User: The target is gastrotropin: MAFTGKYEIESEKNYDEFMKRLALPSDAIDKARNLKIISEVKQDGQNFTWSQQYPGGHSITNTFTIGKECDIETIGGKKFKATVQMEGGKVVVNSPNYHHTAEIVDGKLVEVSTVGGVTYERVSKKLA
The starting minibinder is: SDEERRVVIEVLEEVARKTKNPKIREAAERLIEKVKKAKDPSEYIFLLFFFPYFYYYLYYYSN

In silico complex, binder last:
């Protein structure tokens, strides 16, 4: 169960350029920098429960099965369909203009997102 | 897909309606127009899936 654990963000690369891709105001980008988001992952074979926890006690939890189209819940309770794959030990979400991977490297959760040629990296240390 | 486009627009419309920050409202409205005109909305879907805290924060913090 390679991904099972609780992870806290410890470093990011290219945060500013990636957020500017989203056309958000600079003060919102500044306020969100370095927020301590906790990811709690439970992996049971091909079944994942992946929670993102925010300061202030808010959380979003999604359950998905590798290779199976699933409903993914977003902010405000909206849902969209996505299929999450596993490639070479990496959890992968891929679409024509978006690529996201998650993998365990030396016990840390490493996530990489690419949109329109801009790549963002987030590394989270394992807490438990 | 048209479903992805609708989900993105619905989230952004909620942000625009509920934010008290006019800069965030304007940004959300600009993004709505871009998503409506986009040939492929998939680049916007990541806002909803991998950065949900960012939009959740904008919704509740900016009030």
């Amino acid at each position: 169960m390679a991904f099972t654990g609780k992870y806290e963000i410890e470093s990011e690369k290219n945060y500013d350029e990636f957020m500017k891709r989203l056309a958000l105001p600079s003060d919102a980008i500044d306020k969100a920098r370095n927020l301590k988001i906790i990811s709690e992952v439970k992996q049971d074979g091909q079944n994942f429960t992946w929670s993102q926890q925010y300061p202030g006690g808010h959380s979003i939890t999604n359950t998905f099965t590798i290779g199976k189209e699933c409903d993914i819940e977003t902010i405000g309770g909206k849902k969209f369909k996505a299929t999450v794959q596993m490639e070479g030990g990496k959890v992968v979400v891929n679409s024509p203009n978006y690529h996201h991977t998650a993998e365990i490297v030396d016990g840390k959760l490493v996530e990489v997102s690419t949109v329109g040629g801009v790549t963002y990296e987030r590394v989270s240390k394992k807490l438990a | 897909s048209d479903e992805e486009r609708r989900v993105v627009i619905e989230v952004l419309e909620e942000v625009a309606r509920k934010t008290k920050n006019p800069k965030i409202r304007e940004a959300a409205e600009r993004l709505i127009e871009k998503v409506k005109k986009a040939k492929d909305p998939s680049e916007y879907i990541f806002l909803l899936f991998f950065f949900p805290y960012f939009y959740y924060y904008l919704y509740y913090y900016s009030n």
Where do they meet?

Expert: Binder helices 3 and 4 lie between the target's helices, around F18 and L22, and its strands, which carry Y54, F80 and Y98. The site is largely hydrophobic, with some polar and charged groups. All structures and binding outcomes here are computed predictions, not measurements. Each design is compared with the incumbent, the best so far.

User: In binder helix 3, E43 forms a salt bridge with target R21 and touches V115, while F50 meets target V93, Y98 and H100. Give me a call on E43P with F50P: keep, cut, or indifferent?

Expert: Indifferent; predicted binding is flat, so the start remains the incumbent. P43 touches target N97 and V115, while P50 retains target H100 and adds a backbone hydrogen bond to Q52. Gains may offset losses.

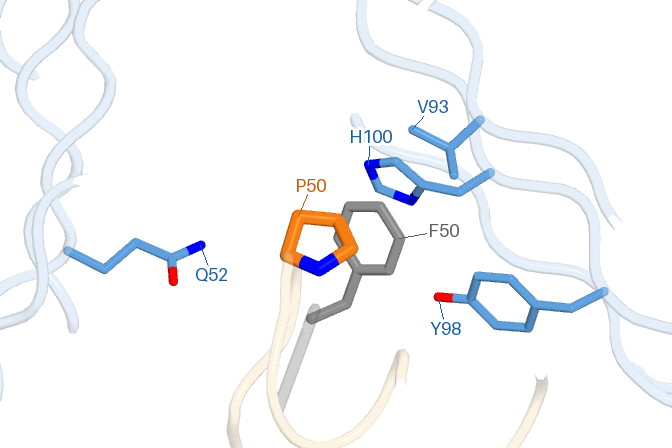
F50P, with the old side chain gray, the new one orange, and target Q52, V93, Y98 and H100 blue. Each close-up shows one of several predicted models, with close polar atoms joined by dashes; a bond that most other predictions lack is treated as absent in the text.

User: Binder L47 in helix 3 rests on target L22, and F54 in helix 4 on target L24. Would L47D with F54H be a stronger or a weaker candidate?

Expert: Weaker, the prediction suggests, so both are dropped. No reliable pose emerges. Polar groups probably suit these leucines poorly, though neither replacement can be blamed alone.

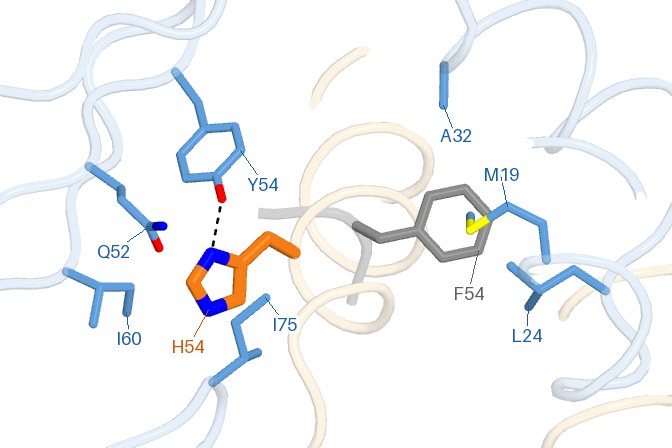
F54H, shown with target M19, L24, A32 and Y54.

User: Binder P52, at the start of helix 4, touches target Y54. Which way does P52L move predicted binding?

Expert: Downward, so proline stays. The pose is too uncertain to give contacts. Proline's rigid ring may help set the turn into this helix.

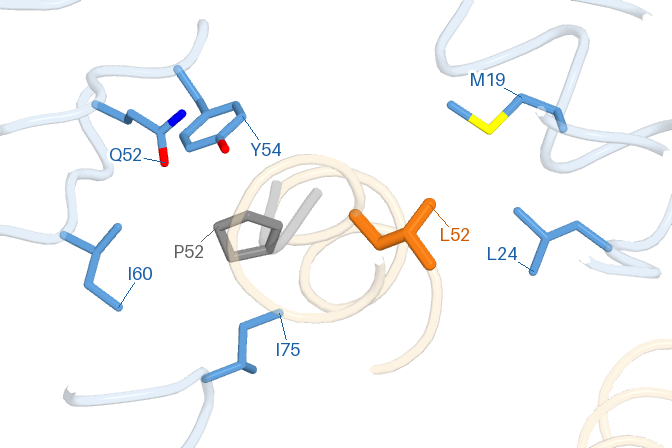
P52L, shown with target Q52, Y54 and I60.

User: Binder E10 in helix 1 pairs with target K78, F49 in helix 3 touches target I72 and F80, and Y61 in helix 4 hydrogen-bonds to target K31. Do E10W, F49I and Y61D make the binder stick better?

Expert: No, predicted binding stays roughly where it was, and none is kept. W10 lies against target G76 and K78, I49 adds target T74, and D61 pairs with target K31. One salt bridge replaces another, perhaps an even trade.

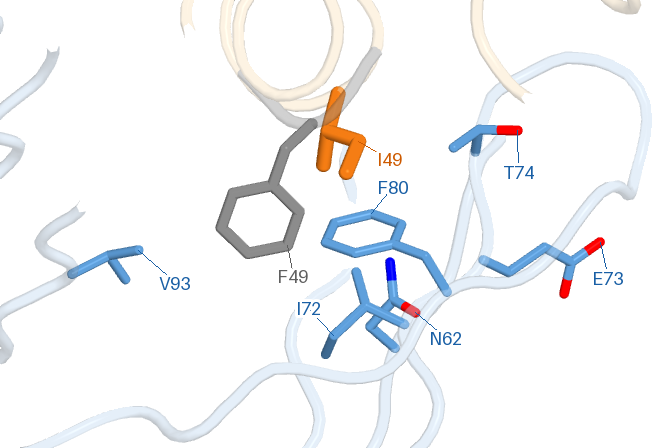
F49I, shown with target I72, T74 and F80.

User: Binder F49 touches target I72 and F80, and Y53 in helix 4 touches target L35 and I37. Would F49W with Y53Q count as affinity-maturing?

Expert: Yes, predicted affinity rises, and this becomes the incumbent. Both positions hold their contacts, and W49 also reaches target V93. The larger ring may fill that hydrophobic patch better, though glutamine could contribute too.

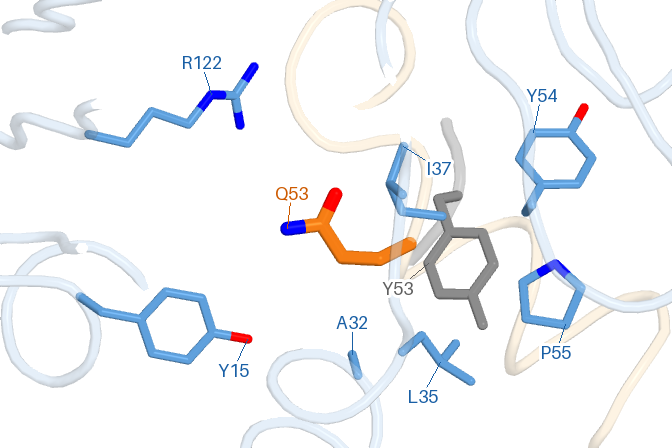
Y53Q, shown with target Y15, L35, I37 and R122.

User: Binder E43 still meets target R21 and V115, and Q53 meets target L35 and I37. Keep, cut, or indifferent on E43S with Q53R?

Expert: Indifferent; modelled binding is flat, and the incumbent stands. S43 touches target Y98 and V115 but loses the R21 salt bridge. R53 gains one with target E12 and hydrogen-bonds to the backbone of A32, R33 and L35. The cost of burying arginine may cancel those gains.

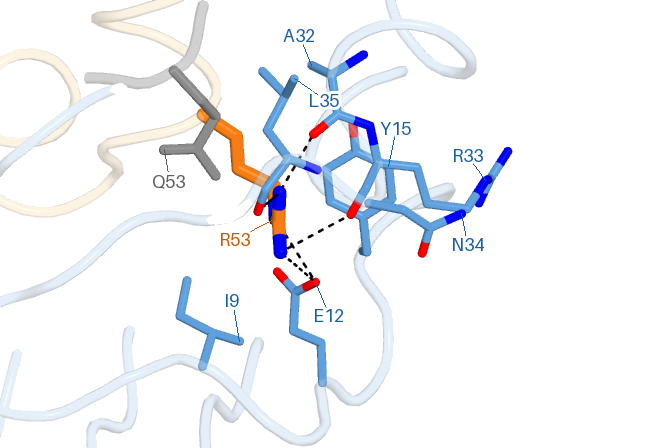
Q53R, shown with target E12, A32, R33 and L35.

User: Binder E14 in helix 1 grazes target G76 and K78, L47 touches target F18, L22 and Y98, and P52 meets target Q52 and Y54. Is a design with E14F, L47K and P52M stronger or weaker?

Expert: Weaker by prediction, with no dependable pose, so it is set aside. A charge among hydrophobic neighbours and the loss of proline are both plausible causes.

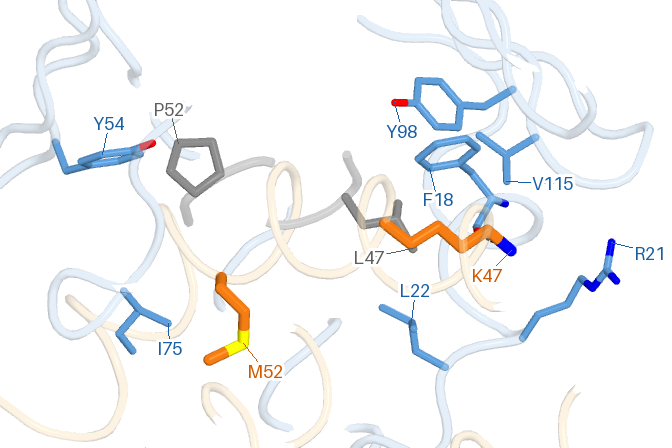
L47K and P52M, shown with target F18, L22, Y54 and Y98.

User: Binder K34 in helix 2 touches target A23, W49 meets target I72, F80 and V93, and Q53 meets target L35 and I37. In which direction do K34R, W49F and Q53Y take binding?

Expert: Downward: predicted binding deteriorates, and the incumbent stays. R34 still touches target A23, F49 meets target T74 and F80, and Y53 meets target I37, Y54 and R122. Binder F50 loses its backbone hydrogen bond to target R122. This reversal supports the W49 and Q53 pair without separating their effects.

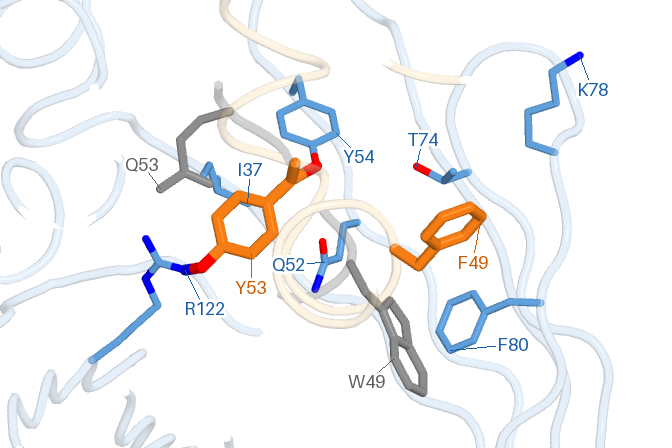
W49F and Q53Y, shown with target I37, T74, F80 and R122.

User: Binder F54 sits among target M19, L22, L24, I29 and A32. Does F54W make the binder stick better?

Expert: Yes, it improves predicted binding and joins the incumbent. W54 touches only target L22, so its own contacts don't explain the gain. Changes elsewhere may help, including a new salt bridge from binder K23 to target D27.

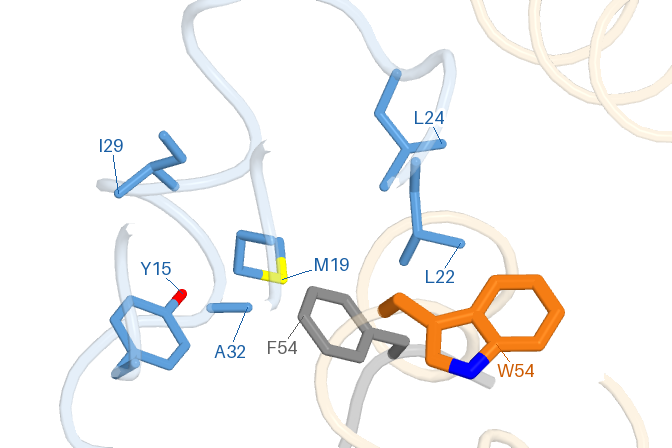
F54W, shown with target M19, L22, L24 and I29.

User: Binder Y61 leans on target K31. Would Y61E mature affinity?

Expert: No, it erodes predicted affinity, so tyrosine stays. E61 finds no lasting contact, despite the lysine's opposite charge. Lost packing may be responsible. The earlier design with D61 did form a salt bridge, so an acid here is not necessarily harmful.

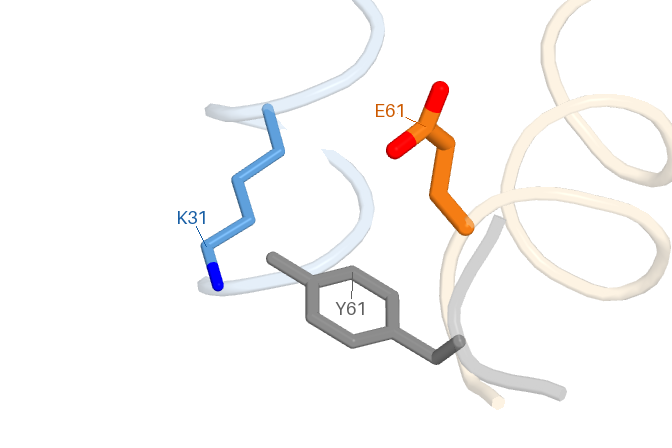
Y61E, shown with target K31.

User: Binder K37 in helix 2 has no stable target partner. E43 meets target R21, N97 and V115, and Q53 hydrogen-bonds to target E12 and Y120. What is your call on K37G, E43P and Q53R?

Expert: Cut; predicted binding worsens. G37 remains unengaged, and P43 lacks the salt bridge to target R21. R53 pairs with target E12 but sits near the target's positive R122. Repulsion there, or glycine loosening the helix, could explain the decline.

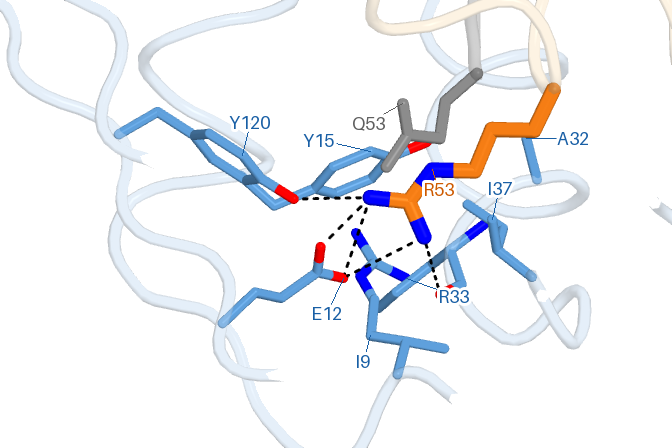
Q53R, shown with target E12, Y15, R33 and Y120.

User: Binder F51, in the loop between helices 3 and 4, touches target Y15, F18, M19 and Y120. In helix 4, Y57 meets target L24, P25, D27, A28 and K31, and Y59 meets target H58. Do F51V, Y57W and Y59T give a stronger or a weaker candidate?

Expert: Weaker, as modelled, and none is carried forward. The binder shifts, V51 and T59 have no persistent contacts, and W57 moves to target A32, L35, Y54 and P55. Losing the F51 ring may remove an anchor, but the other replacements could also matter.

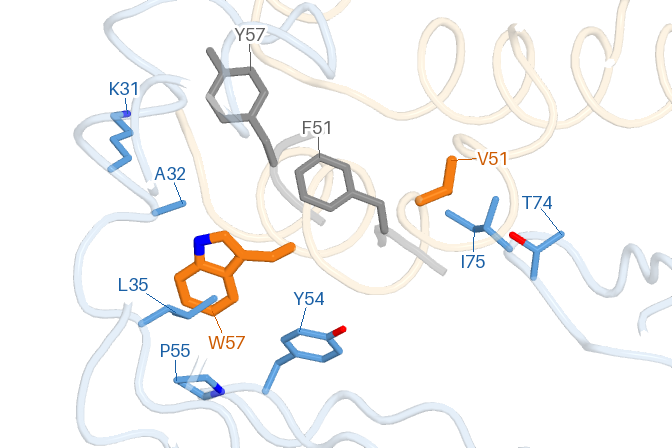
Y57W and F51V, with the old binder laid onto the new pose, shown with target A32, L35, Y54 and P55.

User: Binder E43 meets target R21, N97 and V115, F50 meets target V93, Y98, H100 and R122, and W54 touches target L22. Which way does binding go with E43P, F50L and W54V?

Expert: Upward: predicted binding improves, making this the incumbent. P43 touches target N97, Y98 and V115, and L50 retains target Y98 and H100. V54 nestles among target Y15, M19, L24, A28, I29 and A32. Smaller hydrophobic side chains may seat better together, but the credit belongs to the set.

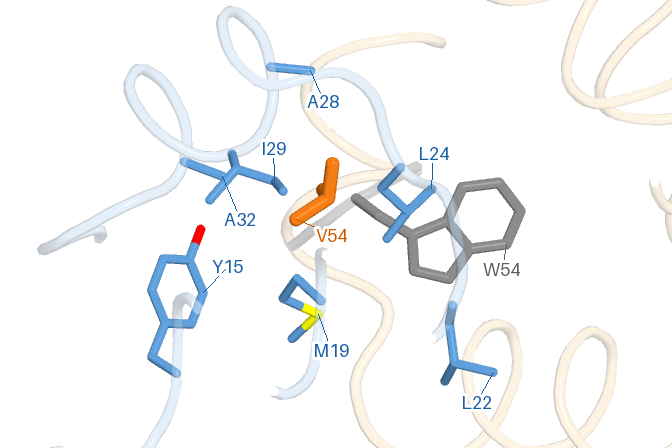
W54V, shown with target Y15, M19, L24, A28, I29 and A32.

User: Binder I45 in helix 3 rests on target F80. Does I45A help the binder stick?

Expert: Yes, computed binding improves, and the incumbent takes A45. It still touches target F80, and binder E4 and V7 now reach that ring too. Removing bulk probably lets helix 1 approach more closely.

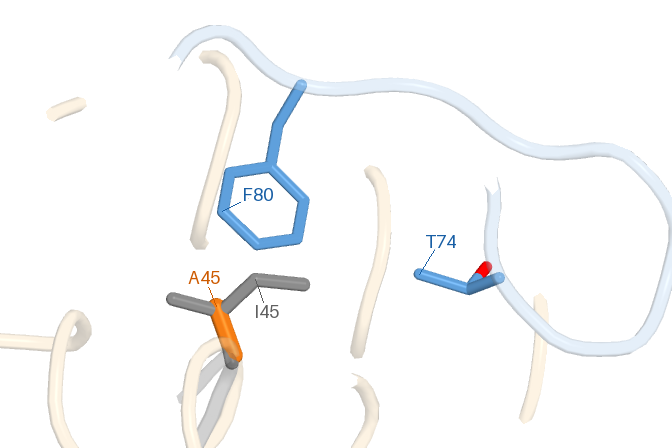
I45A, shown with target T74 and F80.

User: Binder L50 lies against target Y98 and H100, and its backbone hydrogen-bonds to target Q52. Is L50H an affinity-maturing replacement?

Expert: No, predicted affinity falls, so leucine stays. H50 touches target V93, Y98 and H100 and hydrogen-bonds to Y98, while binder Q53 loses its bond to target Y120. The new bond may not repay the cost of burying a polar ring.

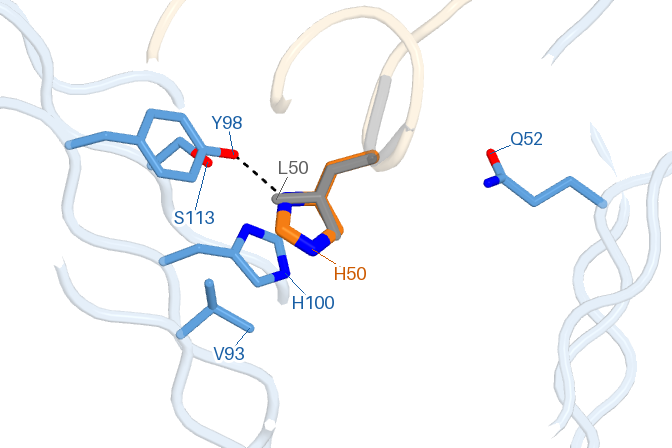
L50H, shown with target Q52, V93, Y98 and H100.

User: Binder E3 in helix 1 touches target F80 and hydrogen-bonds to the K81 backbone. F46 in helix 3 meets target F80, V93, S95 and Y98, and P52 meets target Y54 and I60. Keep, cut, or indifferent on E3A, F46L and P52F?

Expert: Cut; predicted binding worsens sharply. A3 only brushes target F80, L46 loses target S95, and F52 adds target Q52, which loses its hydrogen bond to binder L50. Disturbing the proline turn would fit the P52L result, though the other losses may compound it.

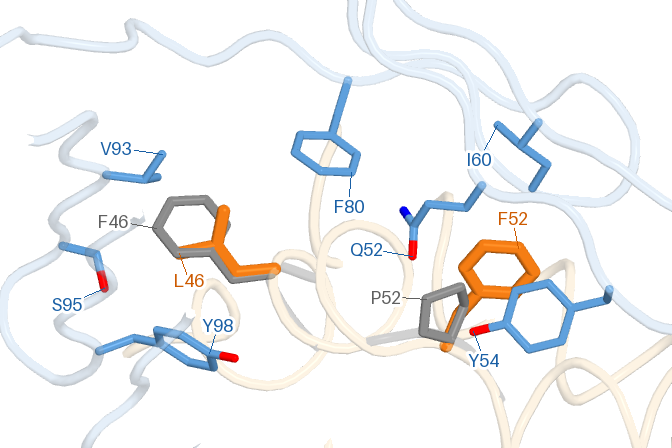
F46L and P52F, shown with target Q52, Y54, F80 and Y98.

User: Binder A45 touches target F80, and Y60 in helix 4 rests on target H58. Would A45Y with Y60R be stronger or weaker?

Expert: Far weaker in the prediction, so neither is kept. Y45 still touches target F80, but binder E3 and E4 lose hold of it, and R60 scarcely reaches target H58. Tyrosine probably crowds out helix 1, mirroring I45A, although Y60R may share the blame.

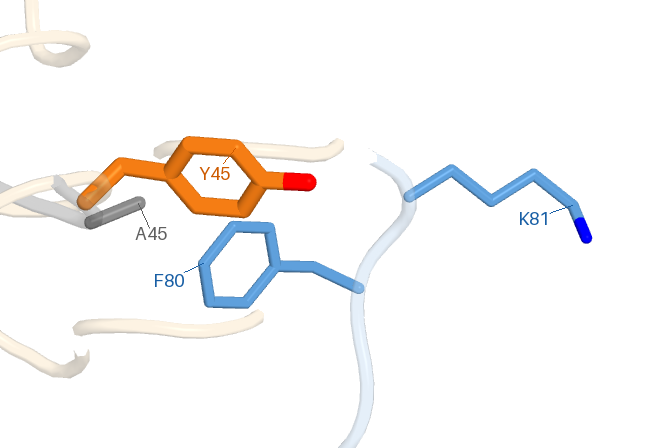
A45Y, shown with target F80 and K81.

User: Which design comes out best overall?

Expert: The incumbent carrying E43P, I45A, F49W, F50L, Y53Q and F54V is predicted to bind far better than the start, with a confidently modelled interface.
Its sequence is: SDEERRVVIEVLEEVARKTKNPKIREAAERLIEKVKKAKDPSPYAFLLWLFPQVYYYLYYYSN

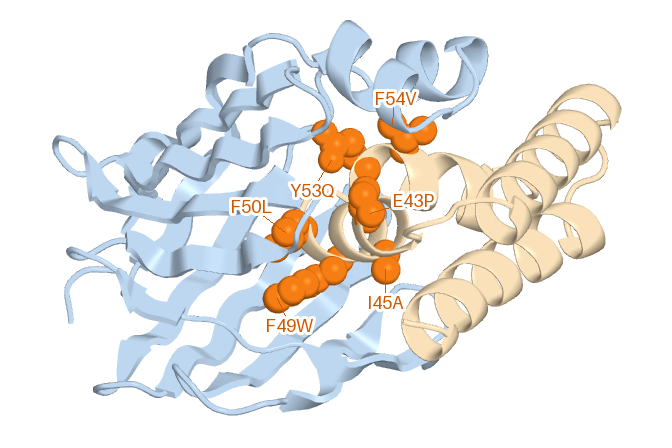
The final complex, with the target pale blue, the binder pale orange, and side chains that differ from the start as orange spheres.

User: What does this target want from a binder?

Expert: The predictions favor a mostly hydrophobic surface across binder helices 3 and 4. Aromatic F46 and W49 cover target F80 and V93, L47 meets target F18 and L22, and the F51 ring lies against target H100 and Y120. Binder Q53 supplies neutral hydrogen bonding to target Y120 and R122. Nonpolar residues suit binder positions 50 and 54, with L50 and V54 favored alongside P43, though several of these preferences rest on combined replacements.

Single replacements support proline at binder position 52, tyrosine over glutamate at 61, and a small residue at 45, which seems to leave helix 1 room beside target F80. The predictions argue against bulk at 45, histidine at 50 and replacing P52, and, less directly, against charge at 47 or shrinking F51. New salt bridges do not reliably improve predicted binding.